# Substitutions in a minibinder directed at a Weissella nucleotidyltransferase domain

The target was the polymerase beta nucleotidyltransferase domain-containing protein from Weissella.

Target sequence: MLLNLPTEKLSLNEIKQRVKSIFSQYDIKKAYIYGSYVNGNFDFTSDYDLLLDGFYGKGQPFIGHKASLRELQRKLEKALNREVDIILLSNLMSPSTNKLDEEFKQNVKRDMVLIYGE

Starting binder sequence: MRELIERLRRVRNTEDPEEKRRLAEEALASMDEDMFREIVRAAYANVNVPYPEVSGYPGVYPYSAERYSLYKLEKKAERILVFAEVVERARQ

Predicted structure:
């Protein structure tokens, strides 16, 4: 289980290869990586920070259904051999509640790099 | 190193979110480059040491950047603490 170890930073191509078959199991249009992975502050304490753009609604196992997001998270963590934090595009599109929230959303949009879908 | 460990243990044991954030930021800021490098070496030398899980938070973004940033800070603090303890034990 990747929760036990710091691991080396995977290349972007390696991430893309490992996540493709996992994301294809879900109704996800696109996925991005952001955060320290992209801006150069990645170290042994860092997670892979992922942003997901997909179909979210009634009947979709990804969102609104039990532990499907958590199931996806665990599959990604196993495949990438490091903890994964997930945010949803809908969270970036919601109104900001304060200056910190707005800055976070702007930073994500600035840094995000496509890793799945096109 | 012992002082860093004591600070980080206090972060773990603090329940108030604002105080926990303050203590974590102070603890991490007290770590100099030599301390950090030693902890990094310990992390990569001790691949069987488990990372602790932080709270019941699932690592899926909630609706608040403040709560999310605290979660990320807590994880960093715990990961530093784990290997700072490894370094300190090796000195004994």
């Amino acid at each position: 289980m990747l929760l036990n170890l710091p691991t080396e930073k995977l290349s972007l191509n390696e991430i893309k290869q490992r996540v493709k078959s996992i994301f294809s199991q879900y109704d996800i249009k696109k996925a991005y990586i952001y955060g320290s992975y992209v801006n150069g502050n990645f170290d042994f304490t860092s997670d892979y920070d992922l942003l997901l753009d997909g179909f979210y609604g009634k009947g979709q196992p990804f969102i609104g259904h039990k532990a499907s997001l958590r199931e996806l998270q665990r599959k990604l963590e196993k495949a990438l051999n490091r903890e994964v934090d997930i945010i949803l595009l809908s969270n970036l599109m919601s109104p900001s509640t304060n200056k910190l929230d707005e800055e976070f959303k702007q930073n994500v949009k600035r840094d995000m790099v496509l890793i799945y879908g096109e | 190193m012992r002082e860093l460990i004591e600070r980080l243990r206090r972060v773990r044991n603090t329940e108030d979110p604002e105080e926990k954030r303050r203590l974590a930021e102070e603890a991490l800021a007290s770590m100099d480059e030599d301390m950090f490098r030693e902890i990094v070496r310990a992390a990569y030398a001790n691949v069987n040491v488990p990372y602790p899980e932080v709270s019941g938070y699932p690592g899926v973004y909630p609706y608040s950047a403040e709560r999310y940033s605290l979660y990320k800070l807590e994880k960093k603090a715990e990961r530093i603490l784990v290997f700072a303890e490894v370094v300190e034990r090796a000195r004994q």

All structures and outcomes described here are computed predictions, and none was measured experimentally.

## Helix 3 and the target's N-terminal loop

The first variant was Y44R, in helix 3 of the binder, where the tyrosine only grazed target T7 and E8. When Y44R was modeled, the stability of the complex was essentially unaffected, and the starting design was retained. The arginine brushed target P6 and T7 and formed no salt bridge with E8. One marginal contact had apparently been exchanged for another.

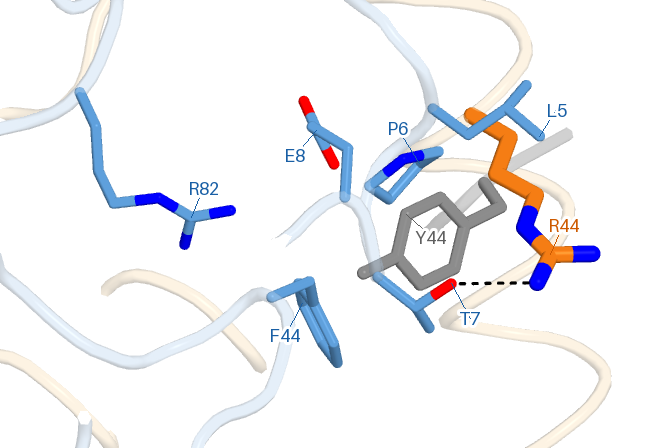
Y44R near target L5, P6, T7, E8, F44 and R82, with the old side chain in gray, the new one in orange and target residues in blue. The close-ups each come from a single predicted structure, whose polar contacts are dashed; only those that persist from model to model count as bonds in the text.

In A43Y+V60F+Y68T, the original A43 of helix 3 lay against target F44, the loop residue V60 skimmed target L69, Q73 and I86, and Y68 of helix 4 rested on target F104. With these substitutions, binding was expected to decrease relative to the starting design. The variant could not be placed reliably on the target, so its contacts were unknown. Crowding by the new rings and loss of the aromatic contact with F104 were both plausible causes, but could not be separated.

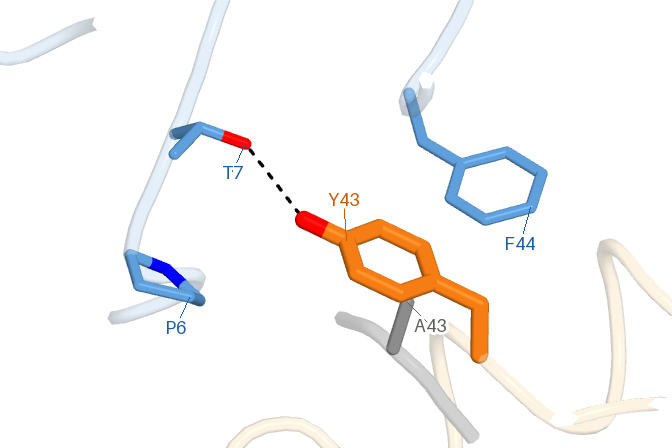
A43Y, shown with target P6, T7 and F44.

## Helix 4, the preceding loop and the acidic patch

Y71F removed the hydroxyl from a helix 4 tyrosine that was hydrogen-bonded to target D85. Predicted binding persisted almost unchanged, and the substitution was not kept. The phenylalanine made only slight contact with D85. The hydrogen bond therefore seemed dispensable, perhaps because binder K72 and K75 also engaged that carboxylate.

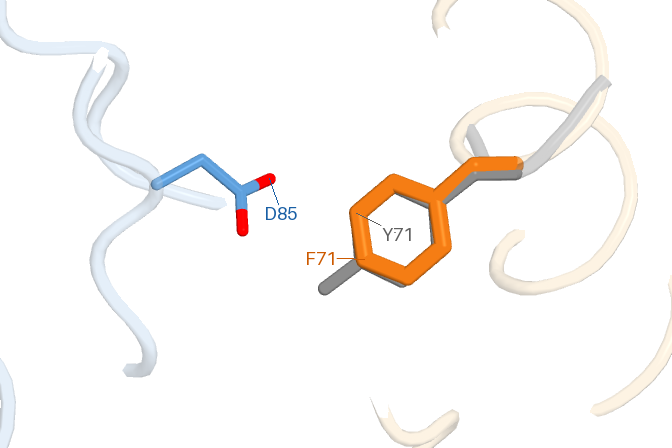
Y71F beside target D85.

Y51R+E53K+K72I altered two loop residues and one in helix 4. Binder Y51 had rested on target L3, L5 and P6, E53 had no persistent partner, and K72 formed salt bridges with target D49 and D85. Introducing the three substitutions was predicted to lower binding. R51 hydrogen-bonded to the backbone of target F44 but sat close to the like charge of target R82, while K53 lay against target E83. I72 scarcely reached D85, and binder K75 lost its salt bridge with E83. Lost nonpolar contact, charge repulsion and lost ion pairs could each have contributed.

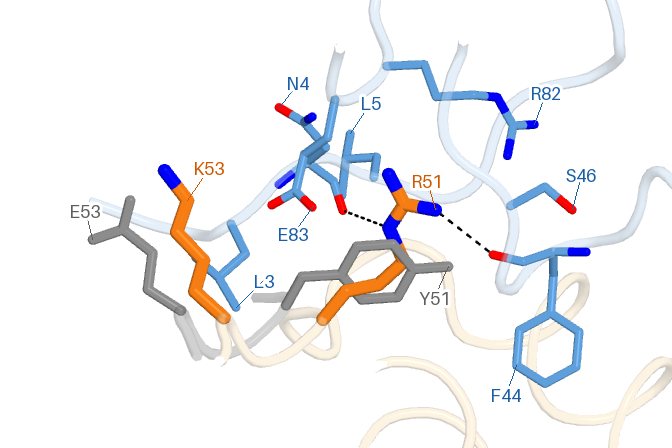
Y51R and E53K among target L3, N4, L5, F44, S46, R82 and E83.

I80V shortened a helix 4 side chain that leaned on target T45. The mutant was expected to bind much as the starting design did, and it was not carried forward. Valine retained only light contact with target F44 and T45, suggesting that the extra carbon of isoleucine added little.

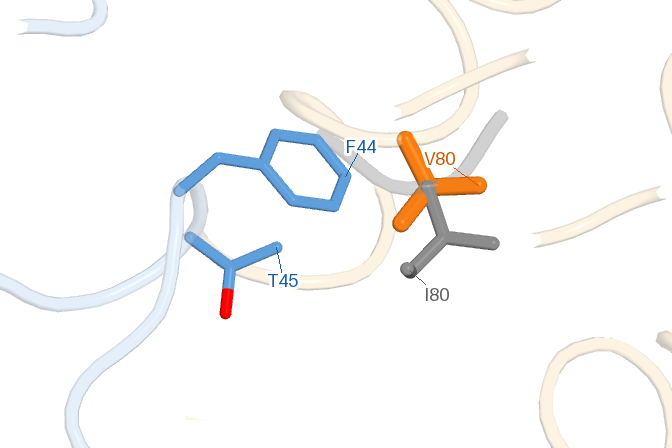
I80V next to target F44 and T45.

## The surface around target F44 and L5

V40S placed a smaller, polar residue in helix 3, where valine had contacted the ring of target F44. The model indicated a greatly strengthened interface, and this variant became the best design so far. Serine still lay against F44, and new contacts appeared on either side of it. Binder F36 reached target D43, while binder Y44 settled on target T7 and hydrogen-bonded to target R82. Removing the branched side chain may have let the helix seat more closely, although the contacts of residue 40 itself did not explain the gain.

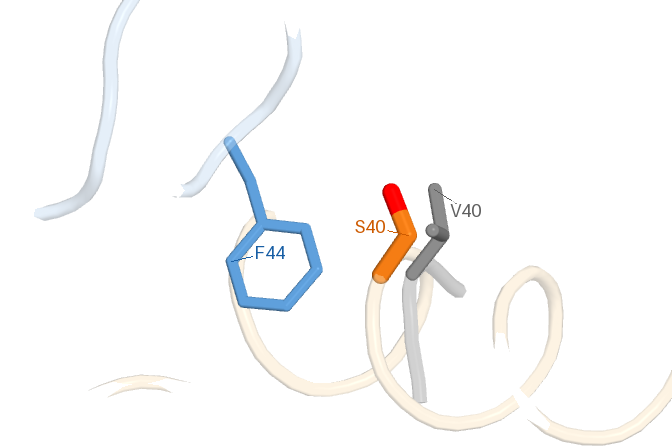
V40S against target F44.

N46V, made with S40 in place, changed a binder loop residue that lightly touched target L5. When it was modeled, the complex was about as stable as before, and the substitution was set aside. Valine touched L5 just as lightly, although binder I80 gained contact with target F44. Position 46 was probably too peripheral for added hydrophobicity to matter.

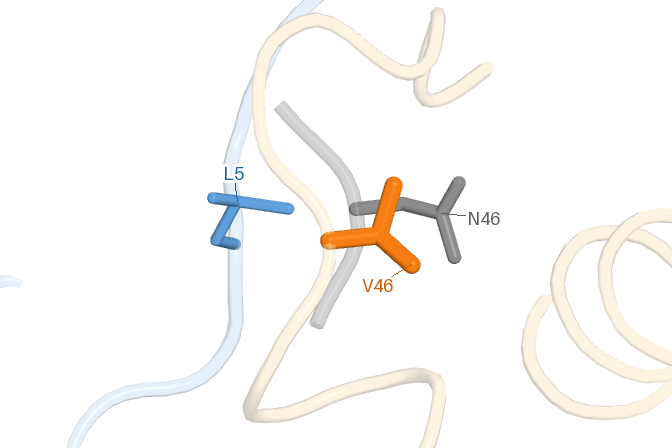
N46V near target L5.

V47P+E53K+F83Y followed. In the binder loop, V47 grazed target L5 and E53 lacked a lasting contact, while F83 of helix 4 rested on target F44. Binding was expected to increase relative to the best design so far, and all three substitutions were carried forward.

P47 now lay against L5, and K53 contacted target E83 and hydrogen-bonded to the backbone of target L3. Y83 only skimmed target N4 and F44. Binder Y51 gained contact with L5 and a main-chain hydrogen bond with N4, and the backbone of binder G59 bonded to target N91, although binder Y44 left target T7. Proline may have stiffened the loop, and lysine plausibly suited the neighborhood of E83 better than glutamate did. No substitution could be credited alone, and E53K had also appeared in an earlier variant predicted to bind less well.

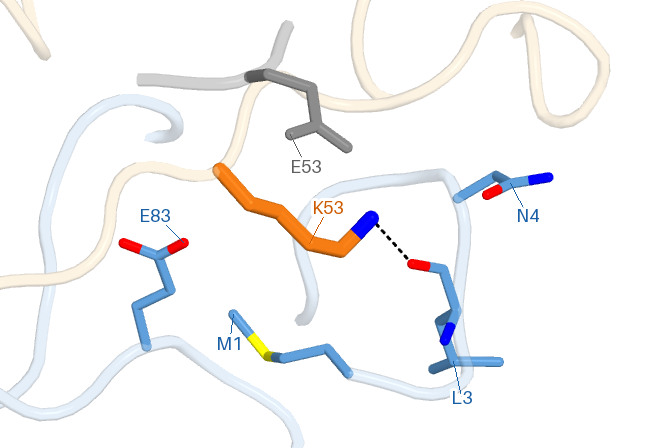
E53K with target M1, L3, N4 and E83, the previous binder being superimposed on the new pose.

## Helix 3 side chains facing target P6 and F44

Y44K revisited binder position 44, where the tyrosine now lay across target P6, E8 and F44. Predicted binding deteriorated relative to the best design so far. Lysine made no persistent contact, and the main-chain bond between binder Y51 and target N4 disappeared, although binder Y83 moved onto F44. The contrast with Y44R probably reflected the background. The ring had been nearly idle in the starting design, but here it provided a broad contact surface that a flexible cation did not replace.

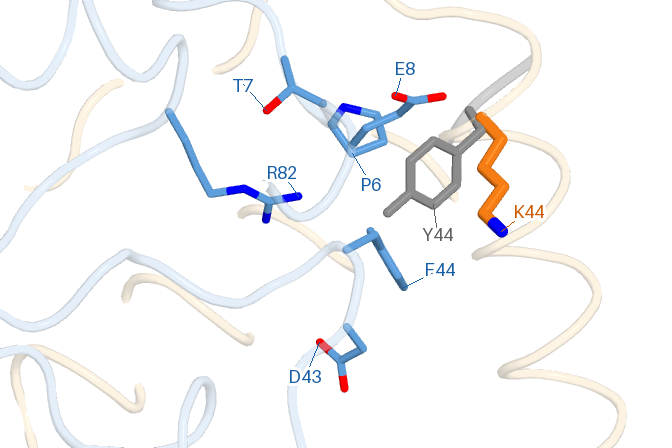
Y44K, shown with target P6, T7, E8, D43, F44 and R82.

S40A removed the hydroxyl from the binder serine adjoining target F44. Introducing it was predicted to lower binding. Alanine kept the F44 contact and binder Y83 gained one, but the loop loosened: binder P47 left target L5, and the backbone bonds from binder Y51 to target N4 and from binder G59 to target N91 were lost. Since serine fared better than both valine and alanine, small size alone did not account for its advantage. The hydroxyl may have influenced local geometry or solvation, though it showed no hydrogen bond to the target.

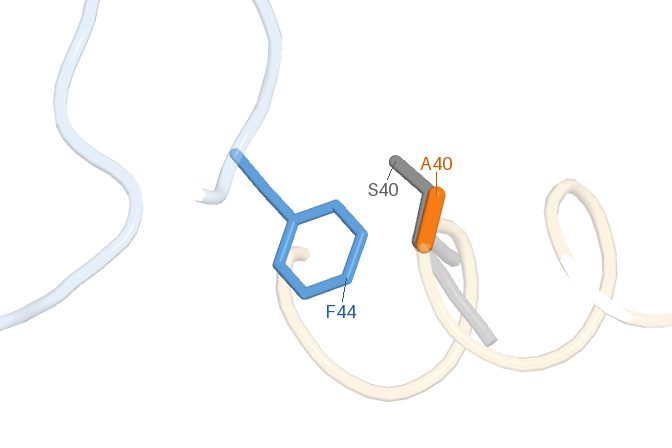
S40A beside target F44.

In A43L+V49T+K76T, binder A43 had fitted against target P6 and F44, and the loop residue V49 had brushed target N4. K76 of helix 4 had formed a salt bridge with target D43 and both contacted and hydrogen-bonded to target T45. The mutant was expected to bind far less avidly than the best design so far.

L43 touched only F44, T49 had no steady partner, and T76 kept the T45 contact without either polar interaction. Binder Y44, P47 and Y51 lost interactions with target F44, L5 and N4, respectively. New contacts, including a salt bridge from binder K53 to target E77, did not compensate. Leucine may have wedged helix 3 away, but the shortening of K76 could have mattered as much.

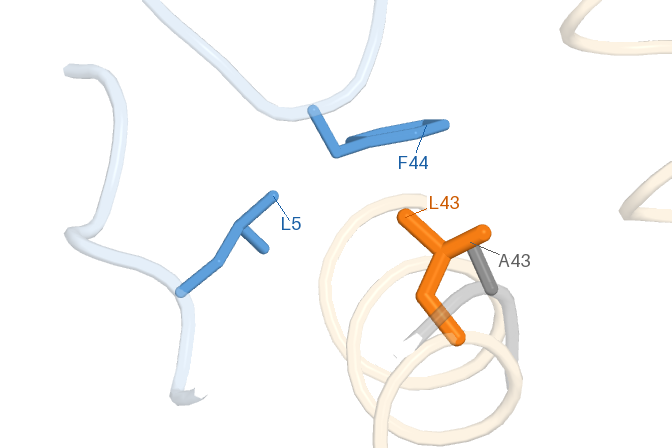
A43L with target L5 and F44, the previous binder being overlaid on the new pose.

## Helix 4 and target D47, D49, E83 and D85

F36L+V60S+K72E changed three binder residues: F36 lay on target D43 and F44, V60 contacted target K66, and K72 paired with target D49 and D85. The model indicated a severely weakened interface and gave no dependable arrangement of the complex. A glutamate facing these aspartates would be expected to repel them, but the smaller side chains at positions 36 and 60 may also have contributed.

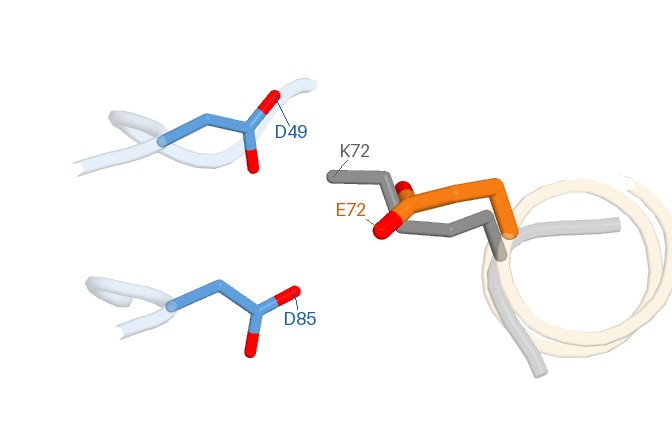
K72E opposite target D49 and D85.

K75P replaced the helix 4 lysine that formed salt bridges with target D47, E83 and D85. When it was modeled, the complex was destabilized. Proline made no lasting contact, binder A43 left target P6, and binder A65 left target F104, while binder Y83 gained contact with target F44. Besides removing the charge, proline lacks the amide hydrogen needed within a helix, so distortion of helix 4 may have added to the loss.

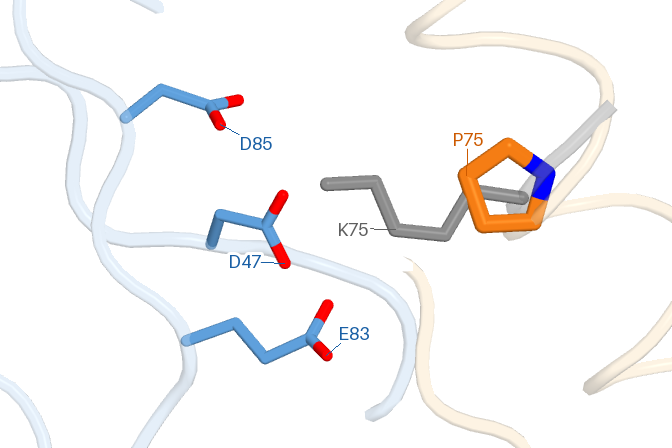
K75P facing target D47, E83 and D85.

## Binder contacts with target N4, P6 and F44

A43G deleted the binder methyl group that sat against target P6 and F44. Binding was expected to decrease relative to the best design so far. Glycine only grazed P6, binder Y51 lost its hold on target N4, and binder K53 left target E83. Binder Y44 gained contact with target T7, and binder Y83 with P6 and F44, without offsetting these losses. The methyl group probably filled a small space at the interface, and glycine may also have made the helix less stable.

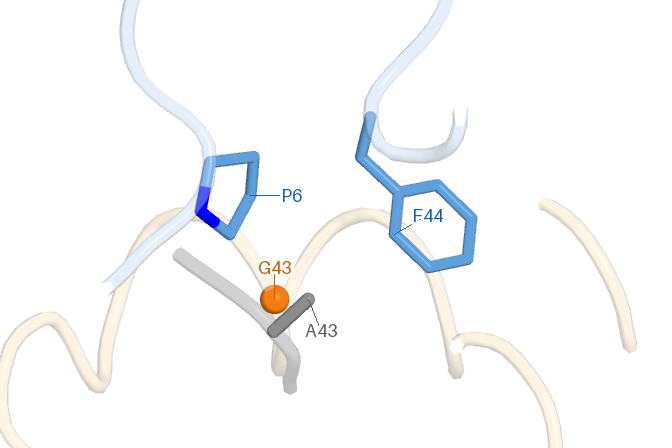
A43G next to target P6 and F44.

A43L+V49I+K75Y altered the same alanine, the binder valine that brushed target N4, and the binder lysine paired with target D47, E83 and D85. Predicted binding deteriorated sharply, and the binder shifted on the target. L43 and I49 now only skimmed target E83 and R74, respectively, and Y75 hydrogen-bonded to target Q73. Helix 3 slid so that binder E33 met target F44, while binder I39 and S40 lost it. Added bulk at position 43 and loss of the charge at 75 may both have dislodged the binder, though neither was isolated here.

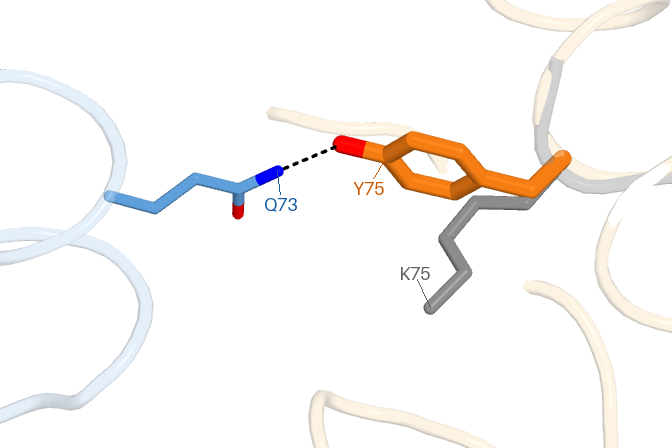
K75Y with target Q73, the previous binder being superimposed on the new pose.

In Y51L+P58Y+Y71H, binder Y51 had covered target N4, L5 and P6 and hydrogen-bonded to the backbones of target N4 and F44. The loop residue P58 had grazed target L69 and I86, and Y71 had both contacted and hydrogen-bonded to target D85. Introducing these substitutions was predicted to lower binding.

L51 retained contact only with N4, Y58 scarcely touched I86, and H71 preserved the hydrogen bond to D85. Binder A43, P47 and K53 lost contact with target P6, L5 and E83, respectively, although K53 paired with target E77 and binder Y83 met F44. Loss of the tyrosine at position 51 was the likeliest cause, but it was not tested alone.

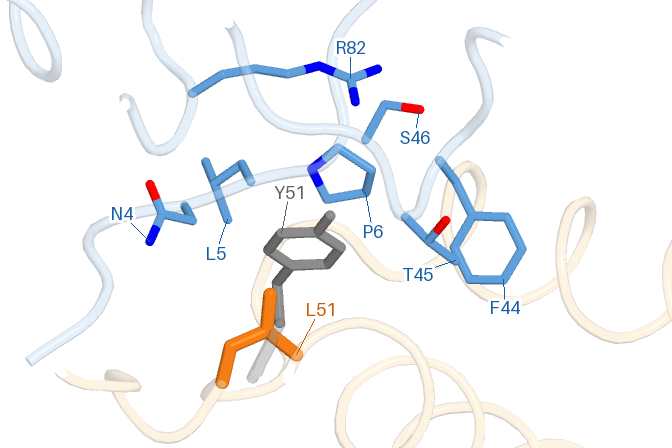
Y51L among target N4, L5, P6, F44, T45, S46 and R82.

## The final design and the target's predicted preferences

The best design overall carried V40S+V47P+E53K+F83Y. It was predicted to bind far better than the starting design, and its interface was modeled with confidence.

Final binder sequence: MRELIERLRRVRNTEDPEEKRRLAEEALASMDEDMFREISRAAYANPNVPYPKVSGYPGVYPYSAERYSLYKLEKKAERILVYAEVVERARQ

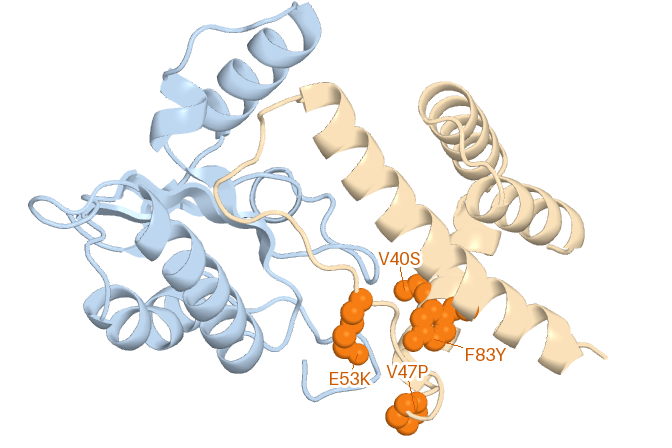
The whole final complex, with the target in pale blue, the binder in pale orange and the side chains that differ from the start as orange spheres.

Around target P6 and F44, the predictions favored a close-fitting helix 3, with serine at binder position 40, alanine at 43 and tyrosine at 44, supported by F36 and I39. Along target L3 to P6, they favored a loop containing P47, Y51 and K53, although these residues were changed only in combinations. The backbone of binder G59 also bonded to target I86 and N91, while binder A65, E66 and Y68 covered the patch around target L100 and F104.

The acidic surface of target D43, D47, D49, E83 and D85 was best matched by long, positively charged side chains, supplied by binder K72, K75, K76 and R79. Every variant that removed one of these lysines was predicted to bind less well, though most carried other substitutions too. Binder positions 46, 71 and 80 tolerated the single substitutions tried, and renewed contact between binder Y83 and target F44 did not by itself signal a better design.

The predictions thus favored keeping helix 4 basic and free of proline, and retaining the tyrosines at binder positions 44 and 51. They argued against valine or alanine at position 40, against glycine and probably bulky residues at 43, and against placing a like charge opposite the target's aspartates or R82.